# A nanobody against a bacterial putative restriction endonuclease domain-containing protein

Target sequence: MGKKPATYADLEALPEHVVGEIVAGELYASPRPAFPHAIAASHLGSELTGPFDRGRGGPGGWLILSESELHFGEDVLVPDIGGWRRERLPEAPRAAASRLAPDWVCEVLSPSTRKLDREVKLPVYAREGVRHVWFLDPVPRVLEVFRLESEGYRRVGLHSGSAVVHVEPFEALALELSFLWDEHS

Starting nanobody, numbered sequentially rather than by an antibody scheme: QVQLQESGGGLVQPGGSLRLSCAASGLTSGLYVMSWYRQAPGKERELVATTILQTGDTQYADSVKGRFTISRDNAKNTVSLQMNSLKPEDTAVYYCNLLYWGEDDTDEYWGQGTQVTVSS

Folding the sequences together gives this model.
């Protein structure tokens, strides 16, 4: 007996604090993130918004959003962070961002979602033409940087630990990876 | 093919010590991160300690800092977890985990687990 395809109504029926995604008719529910995941996502967003969204200490030219619901046909994905170059956006960019593929996304990984992000979501991002994908994993403290090329994604960066990096598409930023792990302890 | 073999679990009294070992075979060139996780009955699996094999960088859960030490022997591709001052709440199945980043691929491997029981 085949499974009934998930619908947006199934996604809306999830508890308010659970993030739902639909890929190829399957509903995925992500529980409330662990503290390391929340720190990494929040701190990365903070590092990018100033220089790239607001143009403070950097080139500007981007819209940077957290947890935007992306609608790609019947697929519904919610990356931890998404970025759009403003030159691709119409005059009402926030309304359009949910239906227009980002130029960049970052997935903050966890032990339970690594396989989903790599095997299920990454192919969707390739299909939709997302130029850059980052996988940021706060447990092993690794950043992977993927760029979309004619044969699919190529990993163009692999960084770990306390490195300070300049990575596509945000090369103007000296990104201190230790800040993403909140090495306060 | 990568394989992980854990050893060293057992029964100890509170305040005692154990040393867990995880040997990895079949490794090629790349970035490797080895971790110890644990899972008590009825609870979710939680990270205990992590080391990056290439750099020696380490990380510990707050609940084990100062009591547990992760160490590596890159010549044997082995990590160990020295567990001192053991408490009943450290009782769990301990799992070795390996994350691997190669040229354009990644993989994750888990050991079968080893039981640690802290009881008088």
């Amino acid at each position: 007996m085949g499974k009934k395809p998930a619908t947006y109504a199934d996604l809306e029926a999830l508890p308010e604090h659970v993030v739902g995604e639909i890929v190829a008719g399957e509903l995925y529910a992500s529980p409330r993130p662990a503290f390391p995941h929340a720190i990494a996502a929040s701190h990365l967003g903070s590092e990018l918004t100033g220089p790239f969204d607001r143009g403070r200490g950097g080139p500007g030219g981007w819209l940077i959003l957290s947890e935007s619901e992306l609608h790609f046909g019947e697929d519904v994905l919610v990356p931890d962070i998404g970025g759009w170059r403003r030159e691709r956006l119409p005059e009402a960019p926030r309304a359009a961002a949910s239906r227009l593929a980002p130029d960049w996304v970052c997935e903050v990984l966890s032990p339970s979602t690594r396989k989903l992000d790599r095997e299920v979501k990454l192919p969707v991002y390739a299909r939709e033409g997302v130029r850059h994908v980052w996988f940021l994993d706060p447990v092993p403290r690794v950043l992977e940087v993927f760029r979309l090329e004619s044969e699919g994604y190529r990993r163009v960066g692999l960084h770990s630990g306390s490195a300070v990096v300049h990575v596509e598409p945000f090369e103007a930023l000296a990104l201190e990876l230790s800040f993403l792990w909140d090495e306060h302890s | 093919q990568v394989q992980l073999q854990e050893s060293g679990g057992g029964l100890v009294q509170p305040g005692g010590s154990l040393r867990l070992s995880c040997a990895a075979s079949g490794l090629t060139s790349g970035l490797y991160v080895m971790s110890w996780y644990r899972q008590a009955p009825g609870k979710e699996r939680e990270l205990v300690a992590t080391t990056i094999l290439q750099t020696g960088d380490t990380q510990y859960a707050d609940s084990v800092k100062g009591r547990f030490t992760i160490s590596r022997d890159n010549a044997k591709n082995t990590v160990s977890l020295q567990m001192n001052s053991l408490k009943p709440e450290d009782t769990a199945v301990y799992y070795c985990n390996l994350l691997y980043w190669g040229e354009d691929d990644t993989d994750e491997y888990w050991g079968q687990g080893t039981q640690v029981t802290v009881s008088s």

All structures and binding outcomes here were computed, and none came from an assay.

## The target's Pro140 and Arg141

After Q59E+L99A, the binder was predicted to hold the target more loosely than the reference, the best design so far and here the starting nanobody. In CDR2, Gln59 had hydrogen-bonded to the target's Arg141, and Glu59 formed a salt bridge instead. In CDR3, Leu99 had rested on the target's Pro140, whereas the short Ala99 made no lasting contact. Lost nonpolar packing was a plausible cost, though either swap could have been responsible.

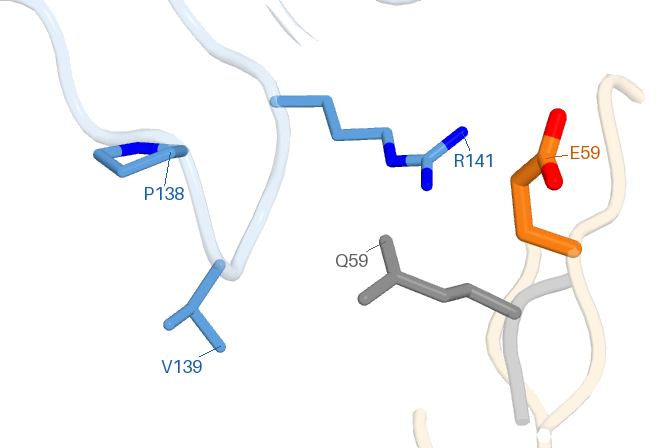
Q59E near the target's Pro138, Val139 and Arg141, with the old side chain gray, the new one orange and target residues blue. Each close-up shows one of several predicted models, with close polar atoms joined by dashes; only those that persist from model to model count as bonds in the text.

With Q59V+D105E, the predicted interaction was essentially unaffected. Val59 still lay against the target's Arg141 without the hydrogen bond, suggesting that this bond was dispensable. In CDR3, Glu105 lost the faint contact Asp105 had made with the target's Arg155.

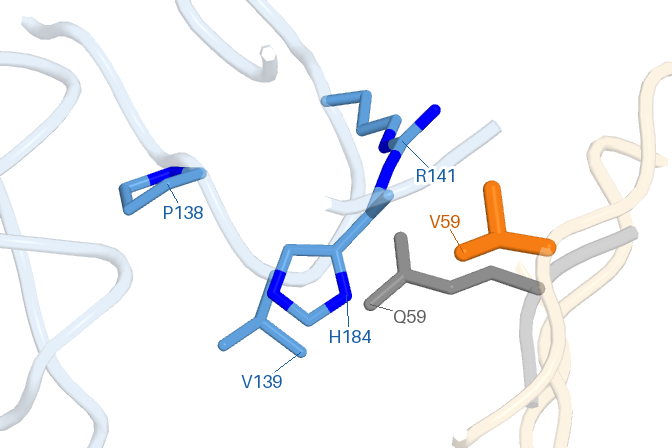
Q59V with the target's Pro138, Val139, Arg141 and His184.

L99F+G102L made the modelled binding far worse. No reliable pose emerged, so only the old contacts offered clues. Phenylalanine may have been too bulky for Leu99's place on the target's Pro140, or leucine may have disturbed CDR3 where Gly102 had made a backbone hydrogen bond to the target's Arg155.

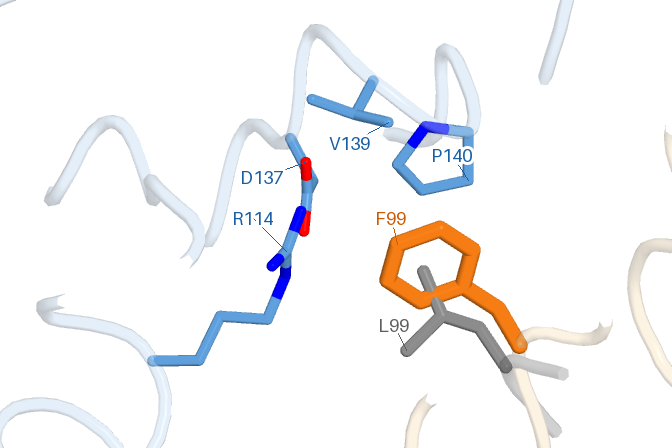
L99F with the target's Arg114, Asp137, Val139 and Pro140.

## The binder's CDR3 and CDR1 loops

Following W101I+E108W, both in CDR3, the binder was expected to bind much less tightly and could not be placed with confidence. Trp101 had covered the target's Pro140, Val142, Glu144 and Leu158 and hydrogen-bonded to Glu144. Isoleucine offered neither a broad ring nor a hydrogen-bond donor. The other swap removed an acid that had grazed the target's Arg114.

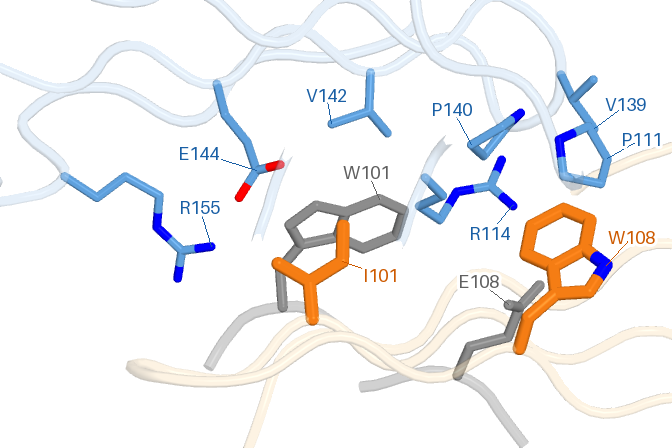
W101I+E108W with target residues including Arg114, Pro140, Val142 and Glu144.

Edited by E103G+D105N, the binder was predicted to bind far less strongly, with no dependable pose. Both CDR3 acids had only brushed the target's Arg155, too little contact to explain the drop. Losing negative charge near an arginine, or loosening the loop with glycine, may have mattered.

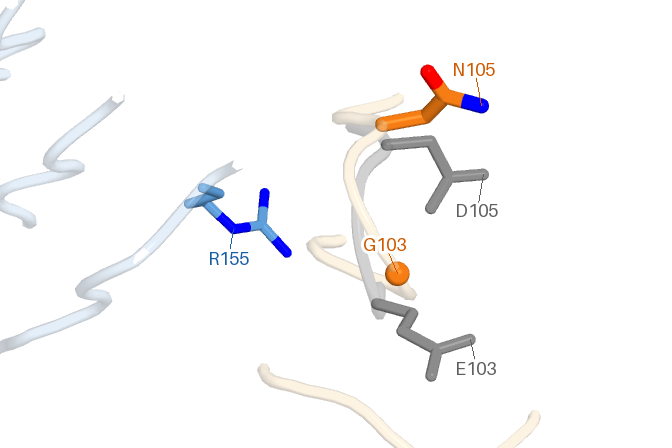
E103G+D105N with the target's Arg155.

After L31I+D104V, the computed hold was much looser, and the pose was uncertain. Leu31 in CDR1 had nestled against the target's Val142 and Leu158, while Asp104 in CDR3 had no regular partner. Isoleucine branches closer to the backbone and may have fitted poorly, but valine also removed a CDR3 charge.

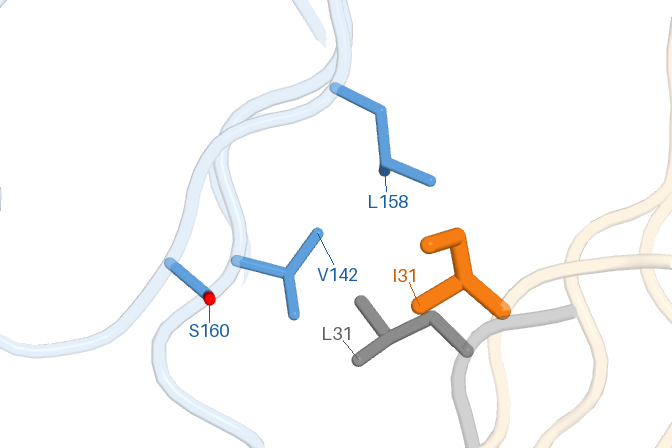
L31I with the target's Val142, Leu158 and Ser160.

The predicted interaction suffered badly with L31P+D57Q, again leaving no trustworthy pose. Proline could have distorted CDR1 and lost leucine's reach toward the target's Val142 and Leu158. Asp57 in CDR2 had only skimmed the target's Gly161 and Ser162, though its swap could not be excluded as a cause.

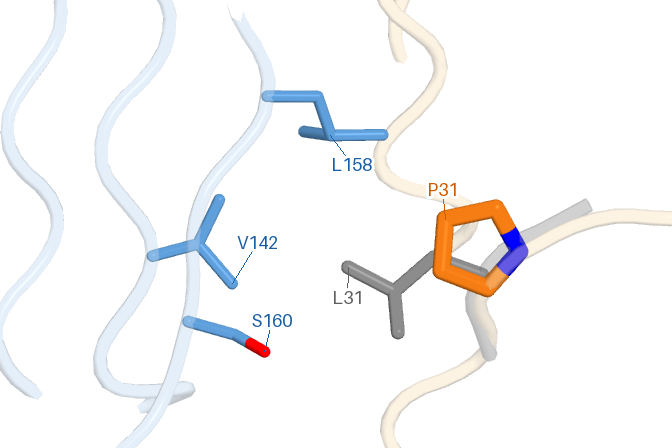
L31P, laid onto the reference pose, with the target's Val142, Leu158 and Ser160.

L99T+D104S made the binder's predicted binding worse. Thr99 lost the contact with the target's Pro140, and Ser104 gained only a light touch on its Arg155. As with alanine, a shorter side chain at 99 seemed unable to reach the proline.

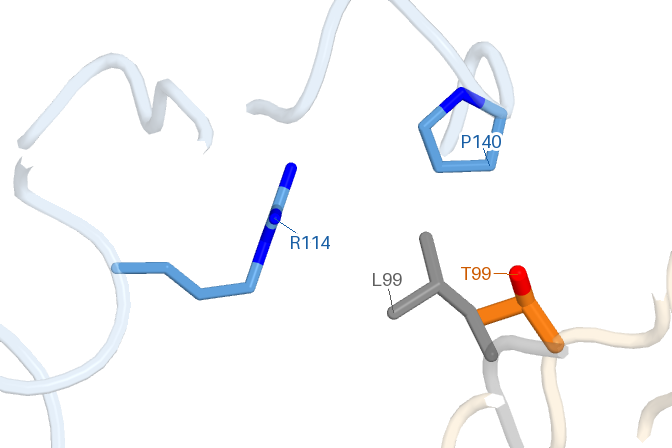
L99T with the target's Arg114 and Pro140.

Following W101L+E108W, the binder was expected to bind far less tightly and had no convincing pose. Leucine, like isoleucine, may have been a poor substitute for a flat ring over the target's Val142 and Leu158. Both steps included E108W, however, so the loss could not be pinned on position 101.

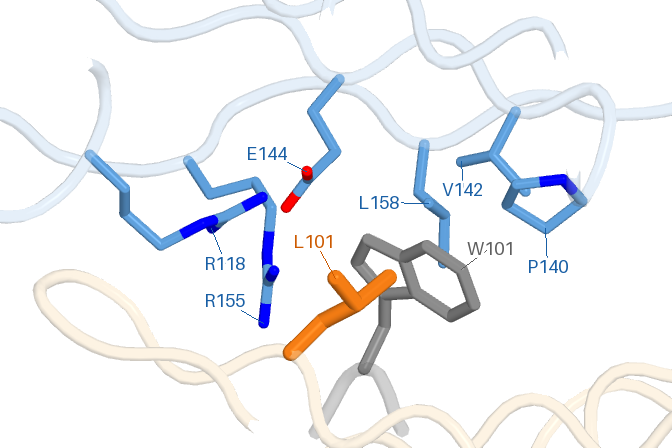
W101L with target residues including Pro140, Val142, Glu144 and Leu158.

With W101F+D105E, the binder was predicted to bind about as strongly as the reference. Phe101 kept the packing on the target's Val142, Glu144 and Leu158 but gave up Pro140 and the hydrogen bond. The binder's Thr106 gained hydrogen bonds to the target's Glu144 and Arg155, perhaps compensating, while Glu105 stayed at the fringe of Arg155. A smaller aromatic ring appeared sufficient.

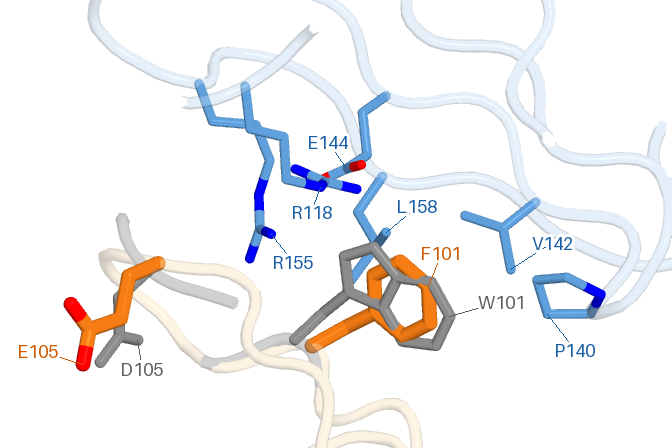
W101F+D105E with target residues including Val142, Glu144, Arg155 and Leu158.

After I52L+W101N, the modelled hold was far looser, without a credible pose. Small, polar asparagine probably could not cover the target's Val142 and Leu158 as tryptophan had. The CDR2 swap also reshaped Ile52, which had leaned on the target's Ser160.

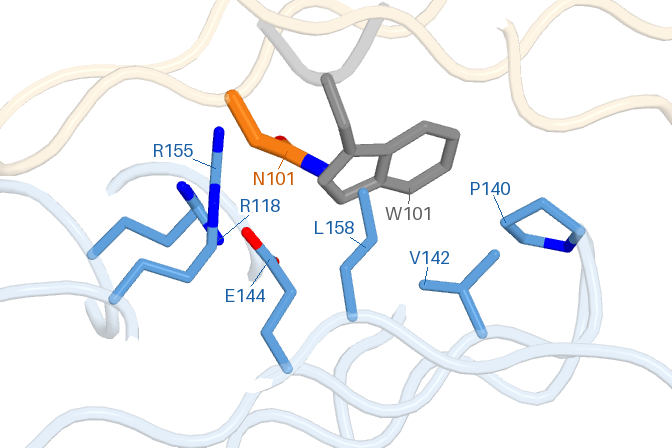
W101N with target residues including Pro140, Val142, Glu144 and Leu158.

The computed interaction suffered severely with L99V+D104P, and no pose could be trusted. Valine kept the nonpolar character of Leu99 but shortened its reach toward the target's Pro140. Proline at 104 may also have forced CDR3 into an unsuitable shape.

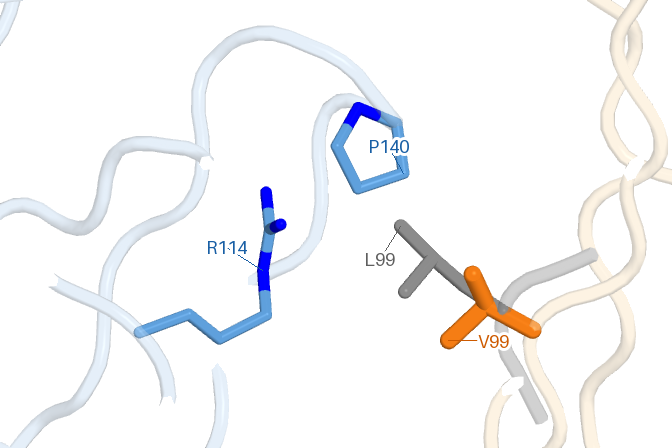
L99V with the target's Arg114 and Pro140.

G102Y+T106E left predicted binding little different. Thr106 had lain against the target's Arg118, and Glu106 kept that contact while adding salt bridges to Arg114 and Arg118. Tyr102 lost the backbone hydrogen bond to the target's Arg155, although the binder's Trp101 now packed against that arginine and Asp104 bonded to its backbone. Gains and losses may have cancelled. Position 102 could evidently accept a large side chain, which cast more suspicion on Phe99 in the L99F+G102L step.

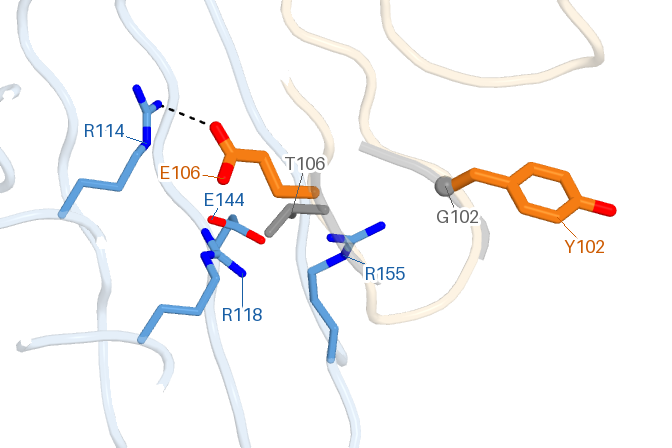
G102Y+T106E with the target's Arg114, Arg118, Glu144 and Arg155.

Following L31N+W101N, the binder was expected to bind much less tightly, and its placement was unresolved. Both original side chains had covered the target's Val142 and Leu158, a nonpolar patch probably ill suited to polar amides.

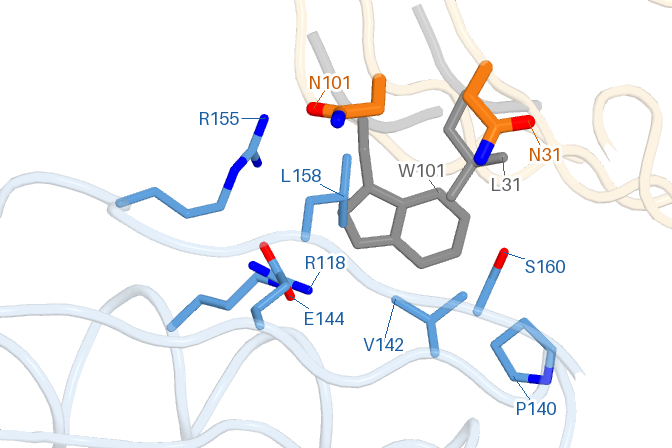
L31N+W101N, laid onto the reference pose, with target residues including Val142, Glu144 and Leu158.

## The target's Arg141 and Arg155 and their surroundings

Edited by D57T+Q59E, the binder was predicted to bind less strongly. Thr57 lost the slight contact with the target's Gly161 and Ser162, while Glu59 again formed a salt bridge with its Arg141. Both steps containing Q59E had fared worse, hinting that this charge pair did not repay the cost of shedding water.

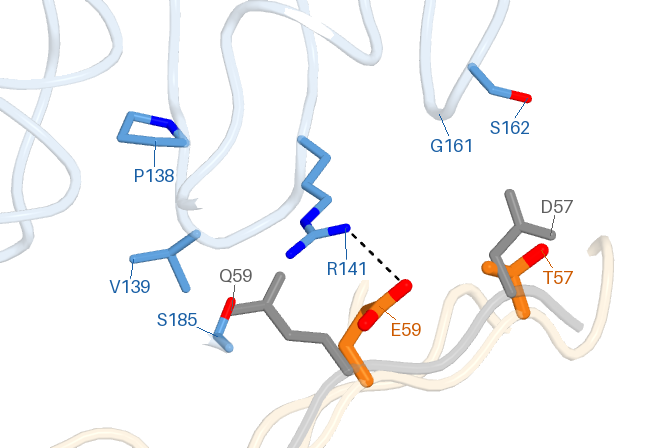
D57T+Q59E with target residues including Val139, Arg141, Gly161 and Ser162.

After W101Y+G102E, the binder was predicted to hold the target more tightly, and this variant became the reference. Like phenylalanine, Tyr101 packed against the target's Val142, Glu144 and Leu158 while giving up Pro140 and the hydrogen bond. The binder's Thr106 again bonded to the target's Glu144 and Arg155. Glu102 preserved the backbone hydrogen bond to Arg155 and added negative charge nearby. That charge or the tyrosine hydroxyl may have helped, but neither swap was tested alone.

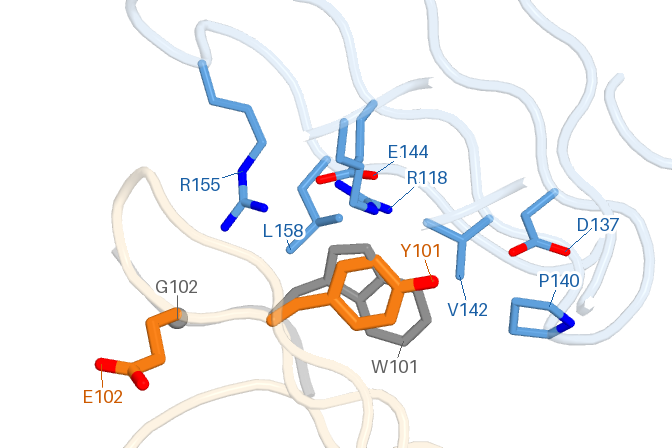
W101Y+G102E with target residues including Val142, Glu144, Arg155 and Leu158.

The predicted interaction benefited when Q54E+D105E was added to this reference, and both swaps were kept. Their own contacts did not explain why: position 54 in CDR2 had no steady partner before or after, and 105 still just grazed the target's Arg155. Elsewhere, CDR2 appeared to resettle. Thr50 met the target's Val139, Ile52 met its Arg141, and Leu53 formed a backbone-to-backbone hydrogen bond with its Pro140. Meanwhile, the binder's Leu31 left the target's Leu158, and Gln59 lost contacts with its Val139 and Arg141.

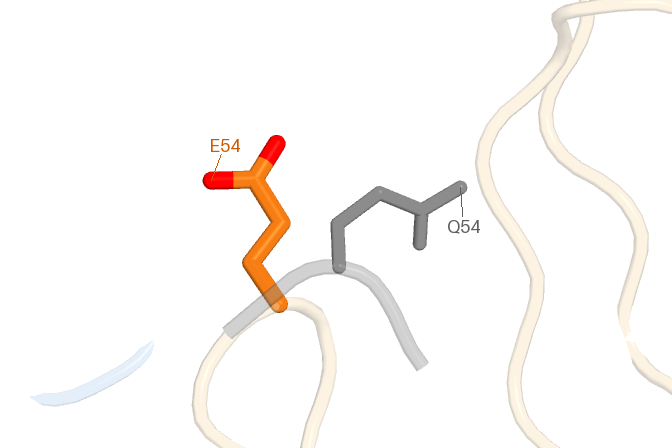
Q54E, with no target residue close enough to be drawn.

## The whole interface

The best design carried Q54E+W101Y+G102E+D105E. It had a confidently modelled interface and was predicted to bind far better than the starting nanobody.

Final sequence: QVQLQESGGGLVQPGGSLRLSCAASGLTSGLYVMSWYRQAPGKERELVATTILETGDTQYADSVKGRFTISRDNAKNTVSLQMNSLKPEDTAVYYCNLLYYEEDETDEYWGQGTQVTVSS

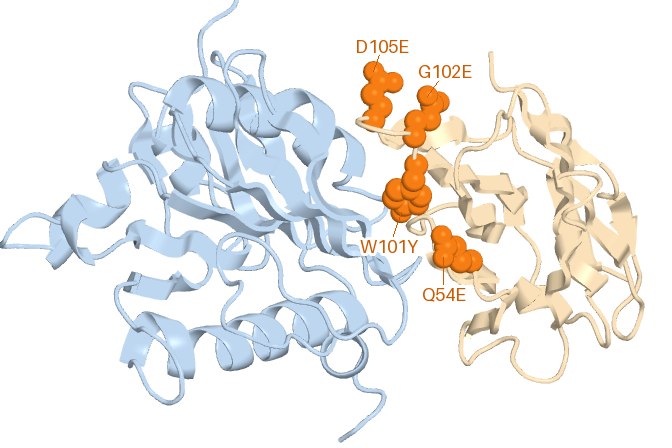
The final complex, with the target pale blue, the binder pale orange and the changed side chains as orange spheres.

The predictions favored an aromatic ring at binder position 101 over the target's Val142, Glu144 and Leu158, and leucine at 99 against its Pro140 and Arg114. Nonpolar binder residues surrounded that core: Val33 and Ile52 on Pro140, Leu53 on Val142 and Ser160, and framework Leu47 and Tyr37 on Val139 and Pro111, respectively.

They also favored an acidic CDR3 facing the target's arginines. The binder's Glu108 formed a salt bridge with Arg114, Glu102 and Glu103 made backbone hydrogen bonds to Arg155, and Thr106 supplied a small polar side chain for Glu144 and Arg155.

The changes to avoid, each seen only in paired swaps, were non-aromatic residues at 101, replacing Leu99 or Leu31, removing CDR3 acids, and glutamate at 59. A new salt bridge was no guarantee of better predicted binding, and preserving the packed core appeared to matter more.